Mutations in a nanobody against UDP-2,3-diacylglucosamine hydrolase

The target is UDP-2,3-diacylglucosamine hydrolase from Haemophilus influenzae: MKHSYFISDLHLSETQPELTALFVDFMQNLAPQAERLYILGDLFDFWIGDDEQSALIQQVKDLIKFVSDQGVQCYFQHGNRDFLIGERFSKETGAQLLPDYQLITLYDKKILLCHGDTLCIDDEAYQQFRRRVHQKWLQRLFLCLPLKVRVIIAEKIRAKSNQDKQAKSQEIMDVNQAFTAEKVQEFGVNLLIHGHTHREAIHQQEEFTRIVLGDWRKNYASILKMDESGEFGFIKD

The starting nanobody, numbered sequentially along the chain: QLQLVESGGGLVQAGGSMRLSCAASRNIEYIPMGWHRQAPGKQRELVAKILLDIITYADSVKGRFTISRDNTKNTVYLQMNSLKVEDTAVYYCAAERLVLRLAYWGQGTQVTVSS

The two are predicted to dock like this:
């Protein structure tokens, strides 16, 4: 039976090798059997440009390339931590980059895909920051900097962001329900899949279903499976 | 099917050393591998596990046992030094799939430590 996988918010880093082992297991043993693999952002804890080199980055690229080479259609959608992933990553892995909102048809279902950060409009500070860092001229300027300088800047931005989050309620950092319903209606779908908020769930709402991909943790990978019969659910033991 | 075959067990005097081997039927580079043991009348317990470069030991064997792997031979080793009578058990090689948490077990090899 044909099936496809959706993942997001792995936040892979060298400081959490157990998450990398989960990714290796998934990419070697489950993903190669899928028709499609959707990575809806925040695959890495952060990304400062396609020219960054590390053993972790190379390993992740090699795994995605391996799965692509098995005939799996791989897709990557930017998250708030790895929005600088670009065409070099895409070429090296075979993964196709998706826009911030992507309508897909899979197994006779129309599905809206997004990372989820743009749905959190009540977090005004984040949305202002996002608008600034998504300006192409600023990204081009940043990518012209030496890698060591980019690391320093990224660490300062991350420290500031963590400080600001301490003052925010969990309600403000969640998706805005009315805005989310508006987006679903705009694209004419009854199924939305997103990540970012880390609260793995399937919400049956009046006019659409909203599936939230969870974050990956020690001993748990949040993986949504959809099969050709139209059934879907998170993989469990 | 991943198959695991243990070898290297036997009888050894207290204070001695022994090396267990676990041969796998396929590549184990990214598979969590480990050794467990079961003494008569007791529950099976973790002895050591290895995943990539991450190694964990039970407190009762730290400093005395060393787990290692040779990915070219698809083999995991348990070097047991300074053996004690309480180390007497059947030792099992195990492999685990992380996402589905499926476990594969070998048949076990007896280790007997005499005083």
């Amino acid at each position: 039976m044909k099936h496809s996988y959706f993942i997001s918010d792995l936040h892979l880093s060298e400081t959490q090798p157990e998450l990398t082992a989960l990714f290796v297991d998934f990419m070697q043993n489950l993903a190669p059997q899928a028709e499609r693999l959707y990575i809806l952002g925040d695959l890495f804890d952060f990304w400062i440009g396609d020219d960054e080199q590390s053993a972790l980055i190379q390993q992740v690229k090699d795994l995605i390339k391996f799965v692509s080479d098995q005939g799996v259609q791989c897709y990557f959608q930017h998250g708030n931590r790895d929005f600088l992933i670009g065409e070099r990553f895409s070429k090296e892995t075979g993964a196709q980059l998706l826009p911030d909102y992507q309508l897909i048809t899979l197994y006779d279902k129309k599905i809206l895909l997004c990372h989820g950060d743009t749905l959190c409009i009540d977090d005004e500070a984040y949305q202002q920051f996002r608008r600034r860092v998504h300006q192409k001229w600023l990204q081009r300027l940043f990518l012209c900097l030496p890698l060591k300088v980019r690391v320093i800047i990224a660490e300062k931005i991350r420290a500031k962001s963590n400080q600001d989050k301490q003052a925010k309620s969990q309600e403000i950092m969640d998706v805005n329900q009315a805005f989310t319903a508006e987006k679903v209606q705009e694209f004419g779908v009854n199924l939305l899949i997103h990540g970012h908020t880390h609260r793995e769930a399937i919400h049956q709402q009046e006019e659409f279903t909203r599936i939230v991909l969870g974050d990956w943790r020690k001993n748990y990978a949040s993986i949504l499976k959809m099969d050709e019969s139209g059934e879907f659910g998170f993989i469990k033991d | 099917q991943l198959q695991l075959v243990e070898s290297g067990g036997g009888l050894v005097q207290a204070g001695g050393s022994m090396r267990l081997s676990c041969a796998a039927s396929r590549n184990i580079e990214y598979i969590p591998m480990g050794w467990h043991r079961q003494a008569p009348g007791k529950q099976r317990e973790l002895v050591a596990k290895i995943l990539l470069d991450i190694i964990t030991y039970a407190d009762s064997v730290k400093g005395r046992f060393t787990i290692s792997r040779d990915n070219t031979k698809n083999t995991v080793y348990l070097q047991m030094n300074s053996l004690k009578v309480e180390d007497t058990a059947v030792y099992y090689c195990a492999a685990e799939r992380l996402v589905l948490r499926l476990a594969y077990w070998g048949q076990g090899t007896q280790v007997t430590v005499s005083s």

Nothing here is measured; all structures and effects on binding are computational predictions.

Mutant 1. The bottom line on valine 99 to arginine is poorer predicted binding. In the binder's CDR3 loop, Val99 rests against target Asp25, Phe26, Leu30 and Ile223, and its backbone hydrogen-bonds to Asp25. The mutant has no reliable placement, perhaps because a long, charged side chain suits this largely hydrophobic patch badly.

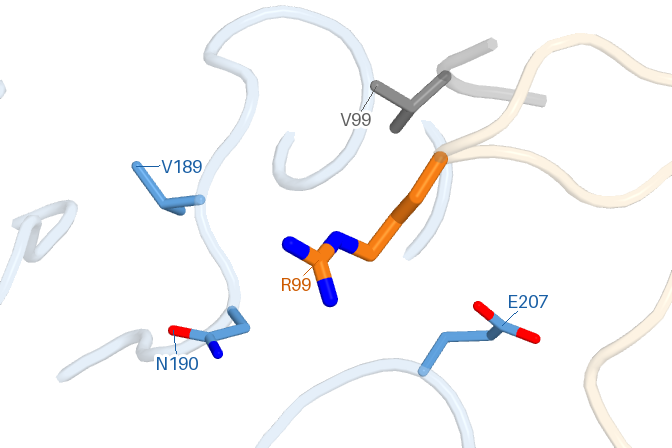
Valine 99 (gray) to arginine (orange), with the old binder overlaid on the new pose and target Val189, Asn190 and Glu207 in blue. Each close-up shows one of several predicted models, with close polar atoms joined by dashes; the description keeps to bonds found in a majority of the models.

Mutant 2. All told, the leucine 100 to histidine mutant is predicted to bind more weakly. This CDR3 leucine only grazes target Leu30, Ile235, Lys236 and Asp237, yet with histidine the docking becomes uncertain. Even a light contact may favor a nonpolar side chain, and leucine stays.

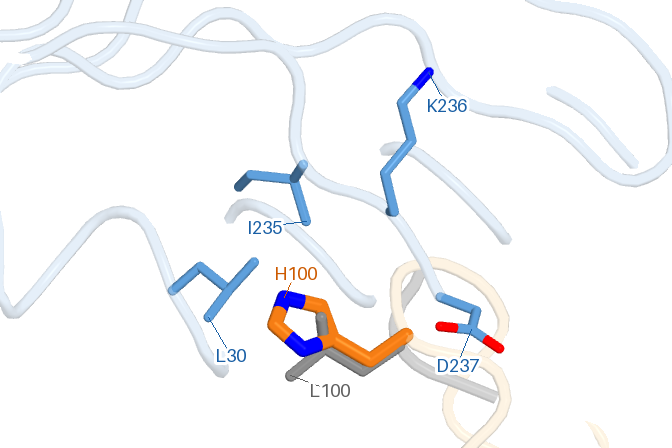
Leucine 100 to histidine, with target Leu30, Ile235, Lys236 and Asp237.

Mutant 3. If we change arginine 97 to asparagine and leucine 98 to isoleucine, the binder is expected to bind worse. In the starting CDR3, Arg97 touches target Asn29, while Leu98 lies against the helical residues Ala21, Leu22 and Asp25. No convincing pose emerges, so we cannot tell whether the shorter side chain at 97 or the shifted branch at 98 is responsible.

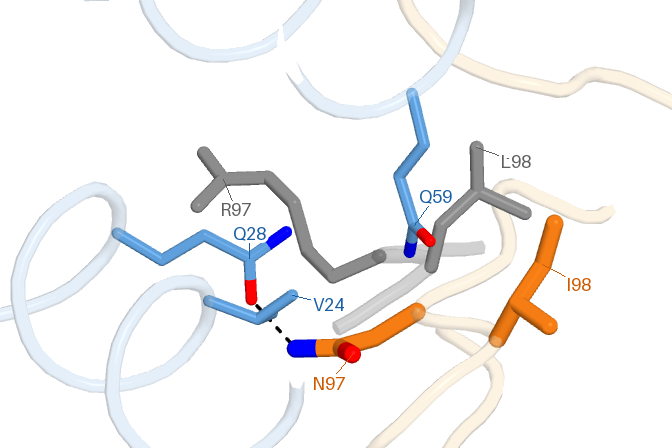
Arginine 97 to asparagine and leucine 98 to isoleucine, with the old binder overlaid on the new pose near target Val24, Gln28 and Gln59.

Mutant 4. In terms of predicted binding, leucine 52 to tryptophan makes the binder inferior to the best design so far, still the starting one. Leu52, in CDR2, has no consistent target contact here, so no lost interaction explains the result. The bulky ring may be hard to accommodate, but the pose is too uncertain to say.

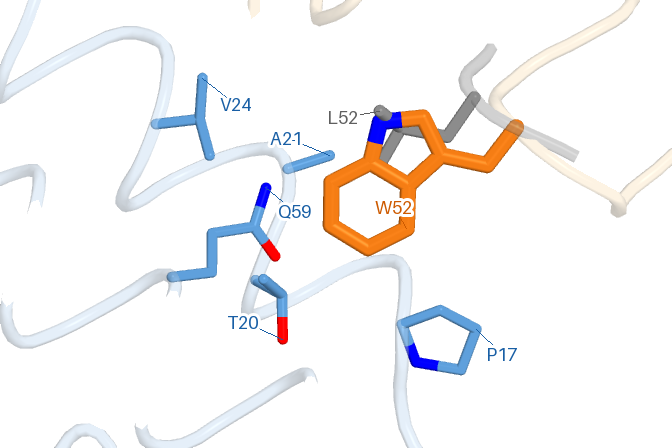
Leucine 52 to tryptophan, with target Pro17, Thr20, Ala21, Val24 and Gln59.

Mutant 5. Threonine 56 to asparagine with valine 99 to isoleucine: a predicted improvement, and both are carried forward. Ile99 keeps target Asp25, Phe26 and Ile223, trades Leu30 for Ala221, and loses the backbone hydrogen bond. Its extra carbon may fill the hydrophobic patch better. Position 56, in CDR2, makes no lasting contact either way, but the two mutations' effects are not separated.

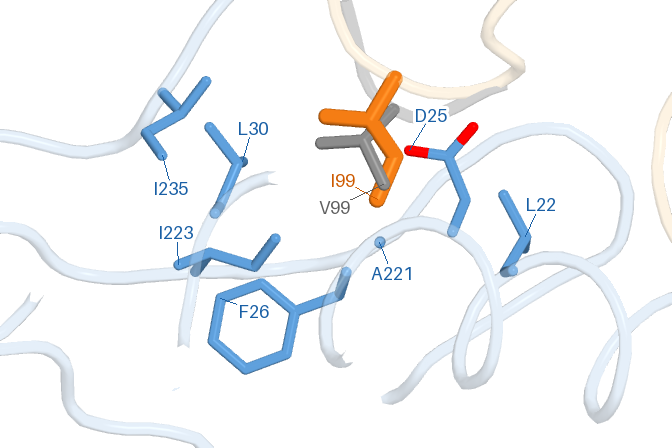
Valine 99 to isoleucine, with target Asp25, Phe26, Leu30, Ala221 and Ile223.

Mutant 6. The bottom line on arginine 97 to glutamate is improved predicted binding, making this the best design so far. The side chain still touches target Asn29, but the salt bridge Arg97 makes to target Asp25 in mutant 5 gives way to neighboring negative charges. Binder Leu100 also loses its packing against target Ile235. Meanwhile, Ile99 recovers the backbone hydrogen bond to Asp25, which may compensate, though the contacts do not fully explain the gain.

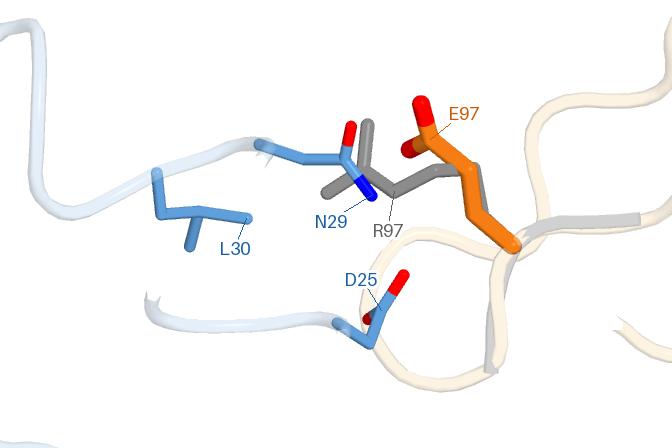
Arginine 97 to glutamate, with target Asp25, Asn29 and Leu30.

Mutant 7. If we change leucine 98 to glutamine and isoleucine 99 to tyrosine, predicted binding is far worse. The original pair covers target Ala21, Leu22, Asp25, Phe26, Ala221 and Ile223, and the mutant cannot be placed with confidence. A polar amide and a large aromatic ring probably match this mostly nonpolar surface poorly, although either could dominate the loss.

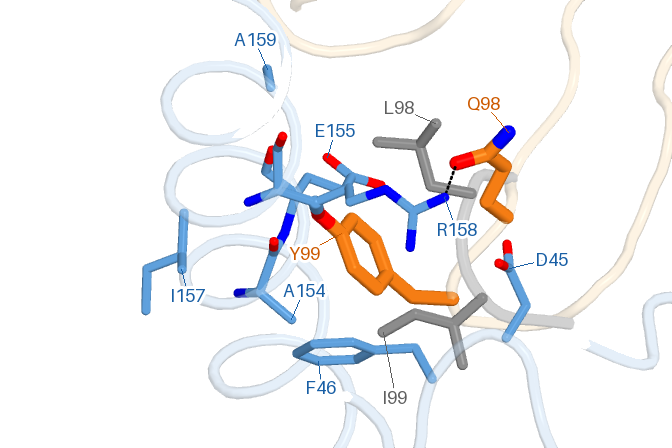
Leucine 98 to glutamine and isoleucine 99 to tyrosine, with the old binder overlaid on the new pose near target Asp45, Phe46, Ile157 and Arg158.

Mutant 8. All told, the mutant combining isoleucine 99 to valine and arginine 101 to histidine is predicted to bind far more weakly. Arg101, in CDR3, forms a salt bridge with target Asp237, which a shorter, mostly neutral histidine is unlikely to maintain. No dependable pose remains. Since the starting design docks with Val99, suspicion falls more on histidine, though it is not tested alone.

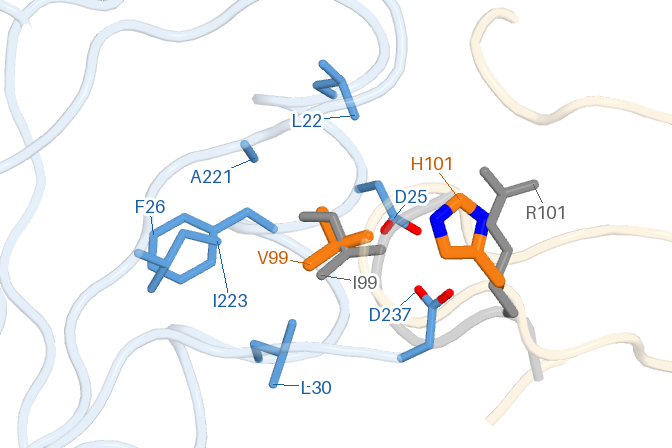
Isoleucine 99 to valine and arginine 101 to histidine, with target Asp25, Phe26, Ile223 and Asp237.

Mutant 9. In terms of predicted binding, isoleucine 99 to valine with arginine 101 to lysine falls below the best design so far. Val99 keeps the backbone bond to target Asp25 but loses Ala221. Lys101 hydrogen-bonds to the backbone of target Asn219 instead of pairing with Asp237. Either loss could matter, and positive charge alone apparently does not guarantee the salt bridge.

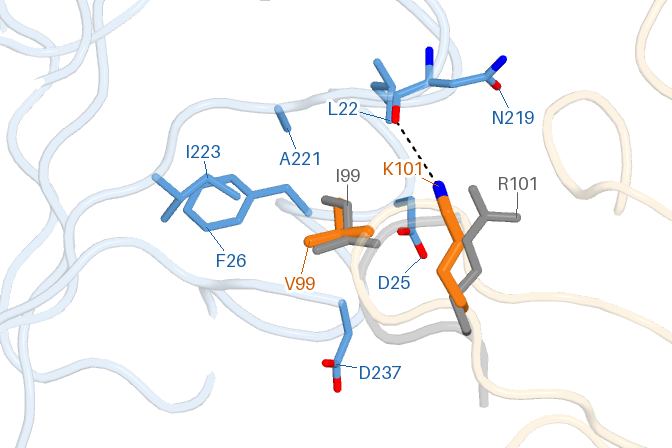
Isoleucine 99 to valine and arginine 101 to lysine, with target Asp25, Asn219, Ala221 and Asp237.

Mutant 10. Leucine 52 to tyrosine: a predicted impairment. In the best design so far, Leu52 sits against target Pro17 and Glu18, whereas tyrosine touches only Pro17. Binder Tyr30 also loses its hydrogen bond to target Gln59, and Arg101 its packing and salt bridge with Asp237. The larger ring may nudge the binder enough to disturb these other contacts.

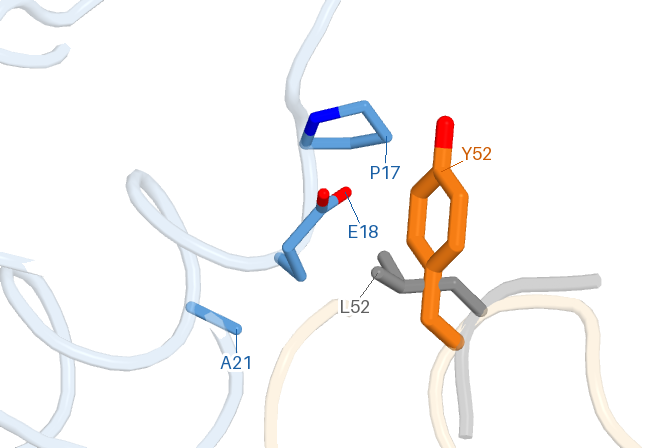
Leucine 52 to tyrosine, with target Pro17, Glu18 and Ala21.

Mutant 11. The bottom line on leucine 102 to lysine with alanine 103 to threonine is slightly improved predicted binding, and both are kept. Neither CDR3 position engages the target consistently, before or after, and binder Arg26 loses a hydrogen bond to target Asn29. More polar side chains may suit this stretch of loop, but the contacts do not explain the small gain.

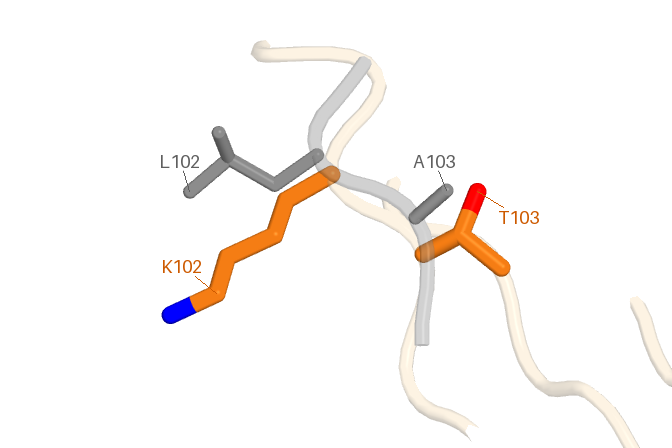
Leucine 102 to lysine and alanine 103 to threonine, with no target residue near enough to draw.

Mutant 12. All told, tyrosine 30 to leucine with isoleucine 99 to tryptophan gives weaker predicted binding. Tyr30, in CDR1, spans target Thr20, Ala21, Val24 and Gln59, while leucine reaches only Ala21. The binder docks differently, with Trp99 against target Val24, Gln28, Asp62, Leu63 and Phe66. Tryptophan may be too large for the patch around target Phe26, although losing the tyrosine could also drive the shift.

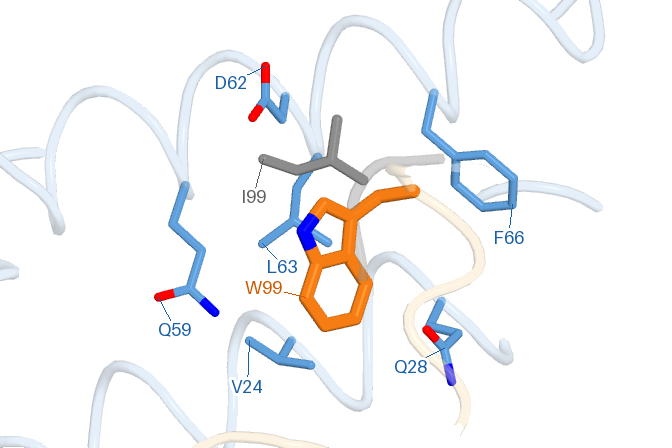
Isoleucine 99 to tryptophan, with the old binder overlaid on the new pose near target Val24, Gln28, Asp62, Leu63 and Phe66.

Mutant 13. If we change the binder's glutamate 29 to lysine and glutamate 97 to lysine, it is expected to bind far worse. Position 29, in CDR1, has no stable contact either way, and Lys97 still touches target Asn29. Binder Arg26 gains contacts with target Gln28 and Asn29, and Ile99 with Leu30, but Leu98 loses its backbone hydrogen bond to Asp25. As in mutant 6, a positive residue at 97 may disfavor backbone bonding to Asp25, though the other charge reversal could contribute.

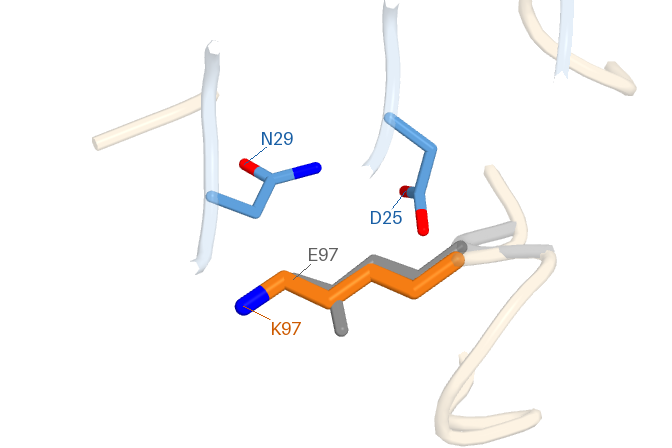
Glutamate 97 to lysine, with target Asp25 and Asn29.

Mutant 14. In terms of predicted binding, leucine 52 to isoleucine is about on par with the best design so far, so leucine stays. Both isomers contact target Pro17 and Glu18, suggesting that a medium aliphatic side chain suffices. Binder Arg26 picks up packing with target Gln28 and a hydrogen bond to Asn29, without evident benefit.

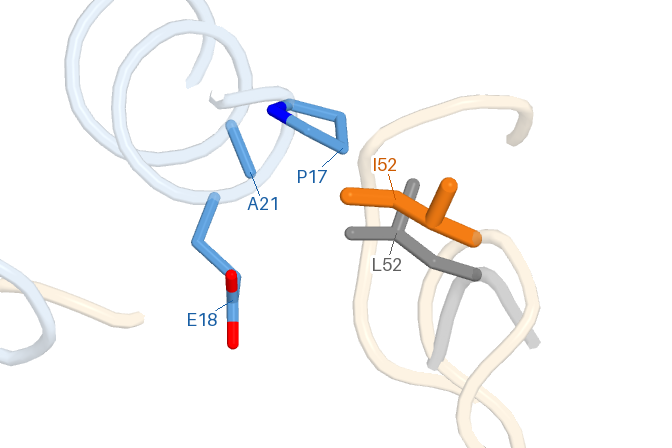
Leucine 52 to isoleucine, with target Pro17, Glu18 and Ala21.

Mutant 15. Isoleucine 99 to tryptophan with tyrosine 104 to tryptophan: a large predicted impairment. Ile99 supplies both hydrophobic packing and a backbone bond to target Asp25, whereas Tyr104, also in CDR3, merely brushes target Asn29. The mutant has no well-defined pose. Excess bulk at 99 would agree with mutants 7 and 12, but each of the three carries a second mutation.

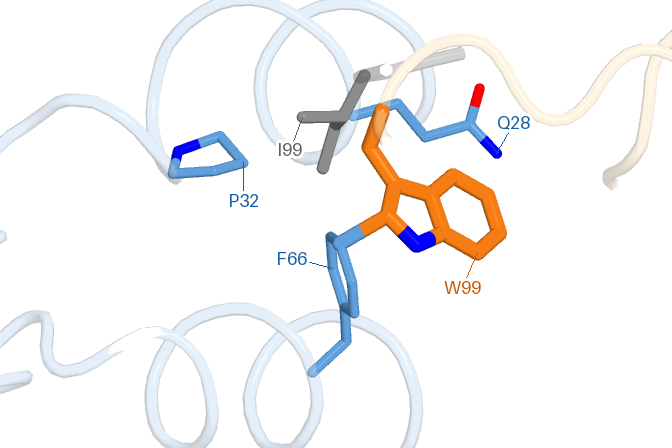
Isoleucine 99 to tryptophan, with the old binder overlaid on the new pose near target Gln28, Pro32 and Phe66.

The best design overall is mutant 11, carrying Asn56, Glu97, Ile99, Lys102 and Thr103: QLQLVESGGGLVQAGGSMRLSCAASRNIEYIPMGWHRQAPGKQRELVAKILLDIINYADSVKGRFTISRDNTKNTVYLQMNSLKVEDTAVYYCAAEELILRKTYWGQGTQVTVSS

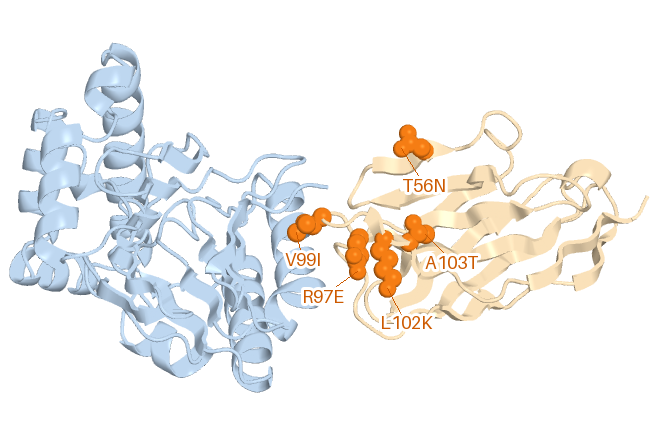
The final complex, with the target pale blue, the binder pale orange and side chains that differ from the start as orange spheres.

This design is predicted to bind far better than the starting nanobody, with moderate confidence in the modelled interface. The predictions favor an aliphatic center in CDR3: Leu98 against target Ala21 and Leu22, Ile99 against Phe26, Ala221 and Ile223, and Leu100 against Leu30. The backbones of Leu98 and Ile99 both hydrogen-bond to target Asp25.

Around that center, they favor glutamate over arginine at 97 beside target Asn29, arginine at 101 to pair with Asp237, tyrosine at 30 across Thr20, Ala21, Val24 and Gln59, and leucine or isoleucine at 52 against Pro17 and Glu18. They disfavor arginine at 99, histidine at 100 and large aromatic rings at 52. Less directly, the paired mutations argue against aromatic residues at 99, lysines at 29 and 97, and replacing Tyr30, Leu98 or Arg101.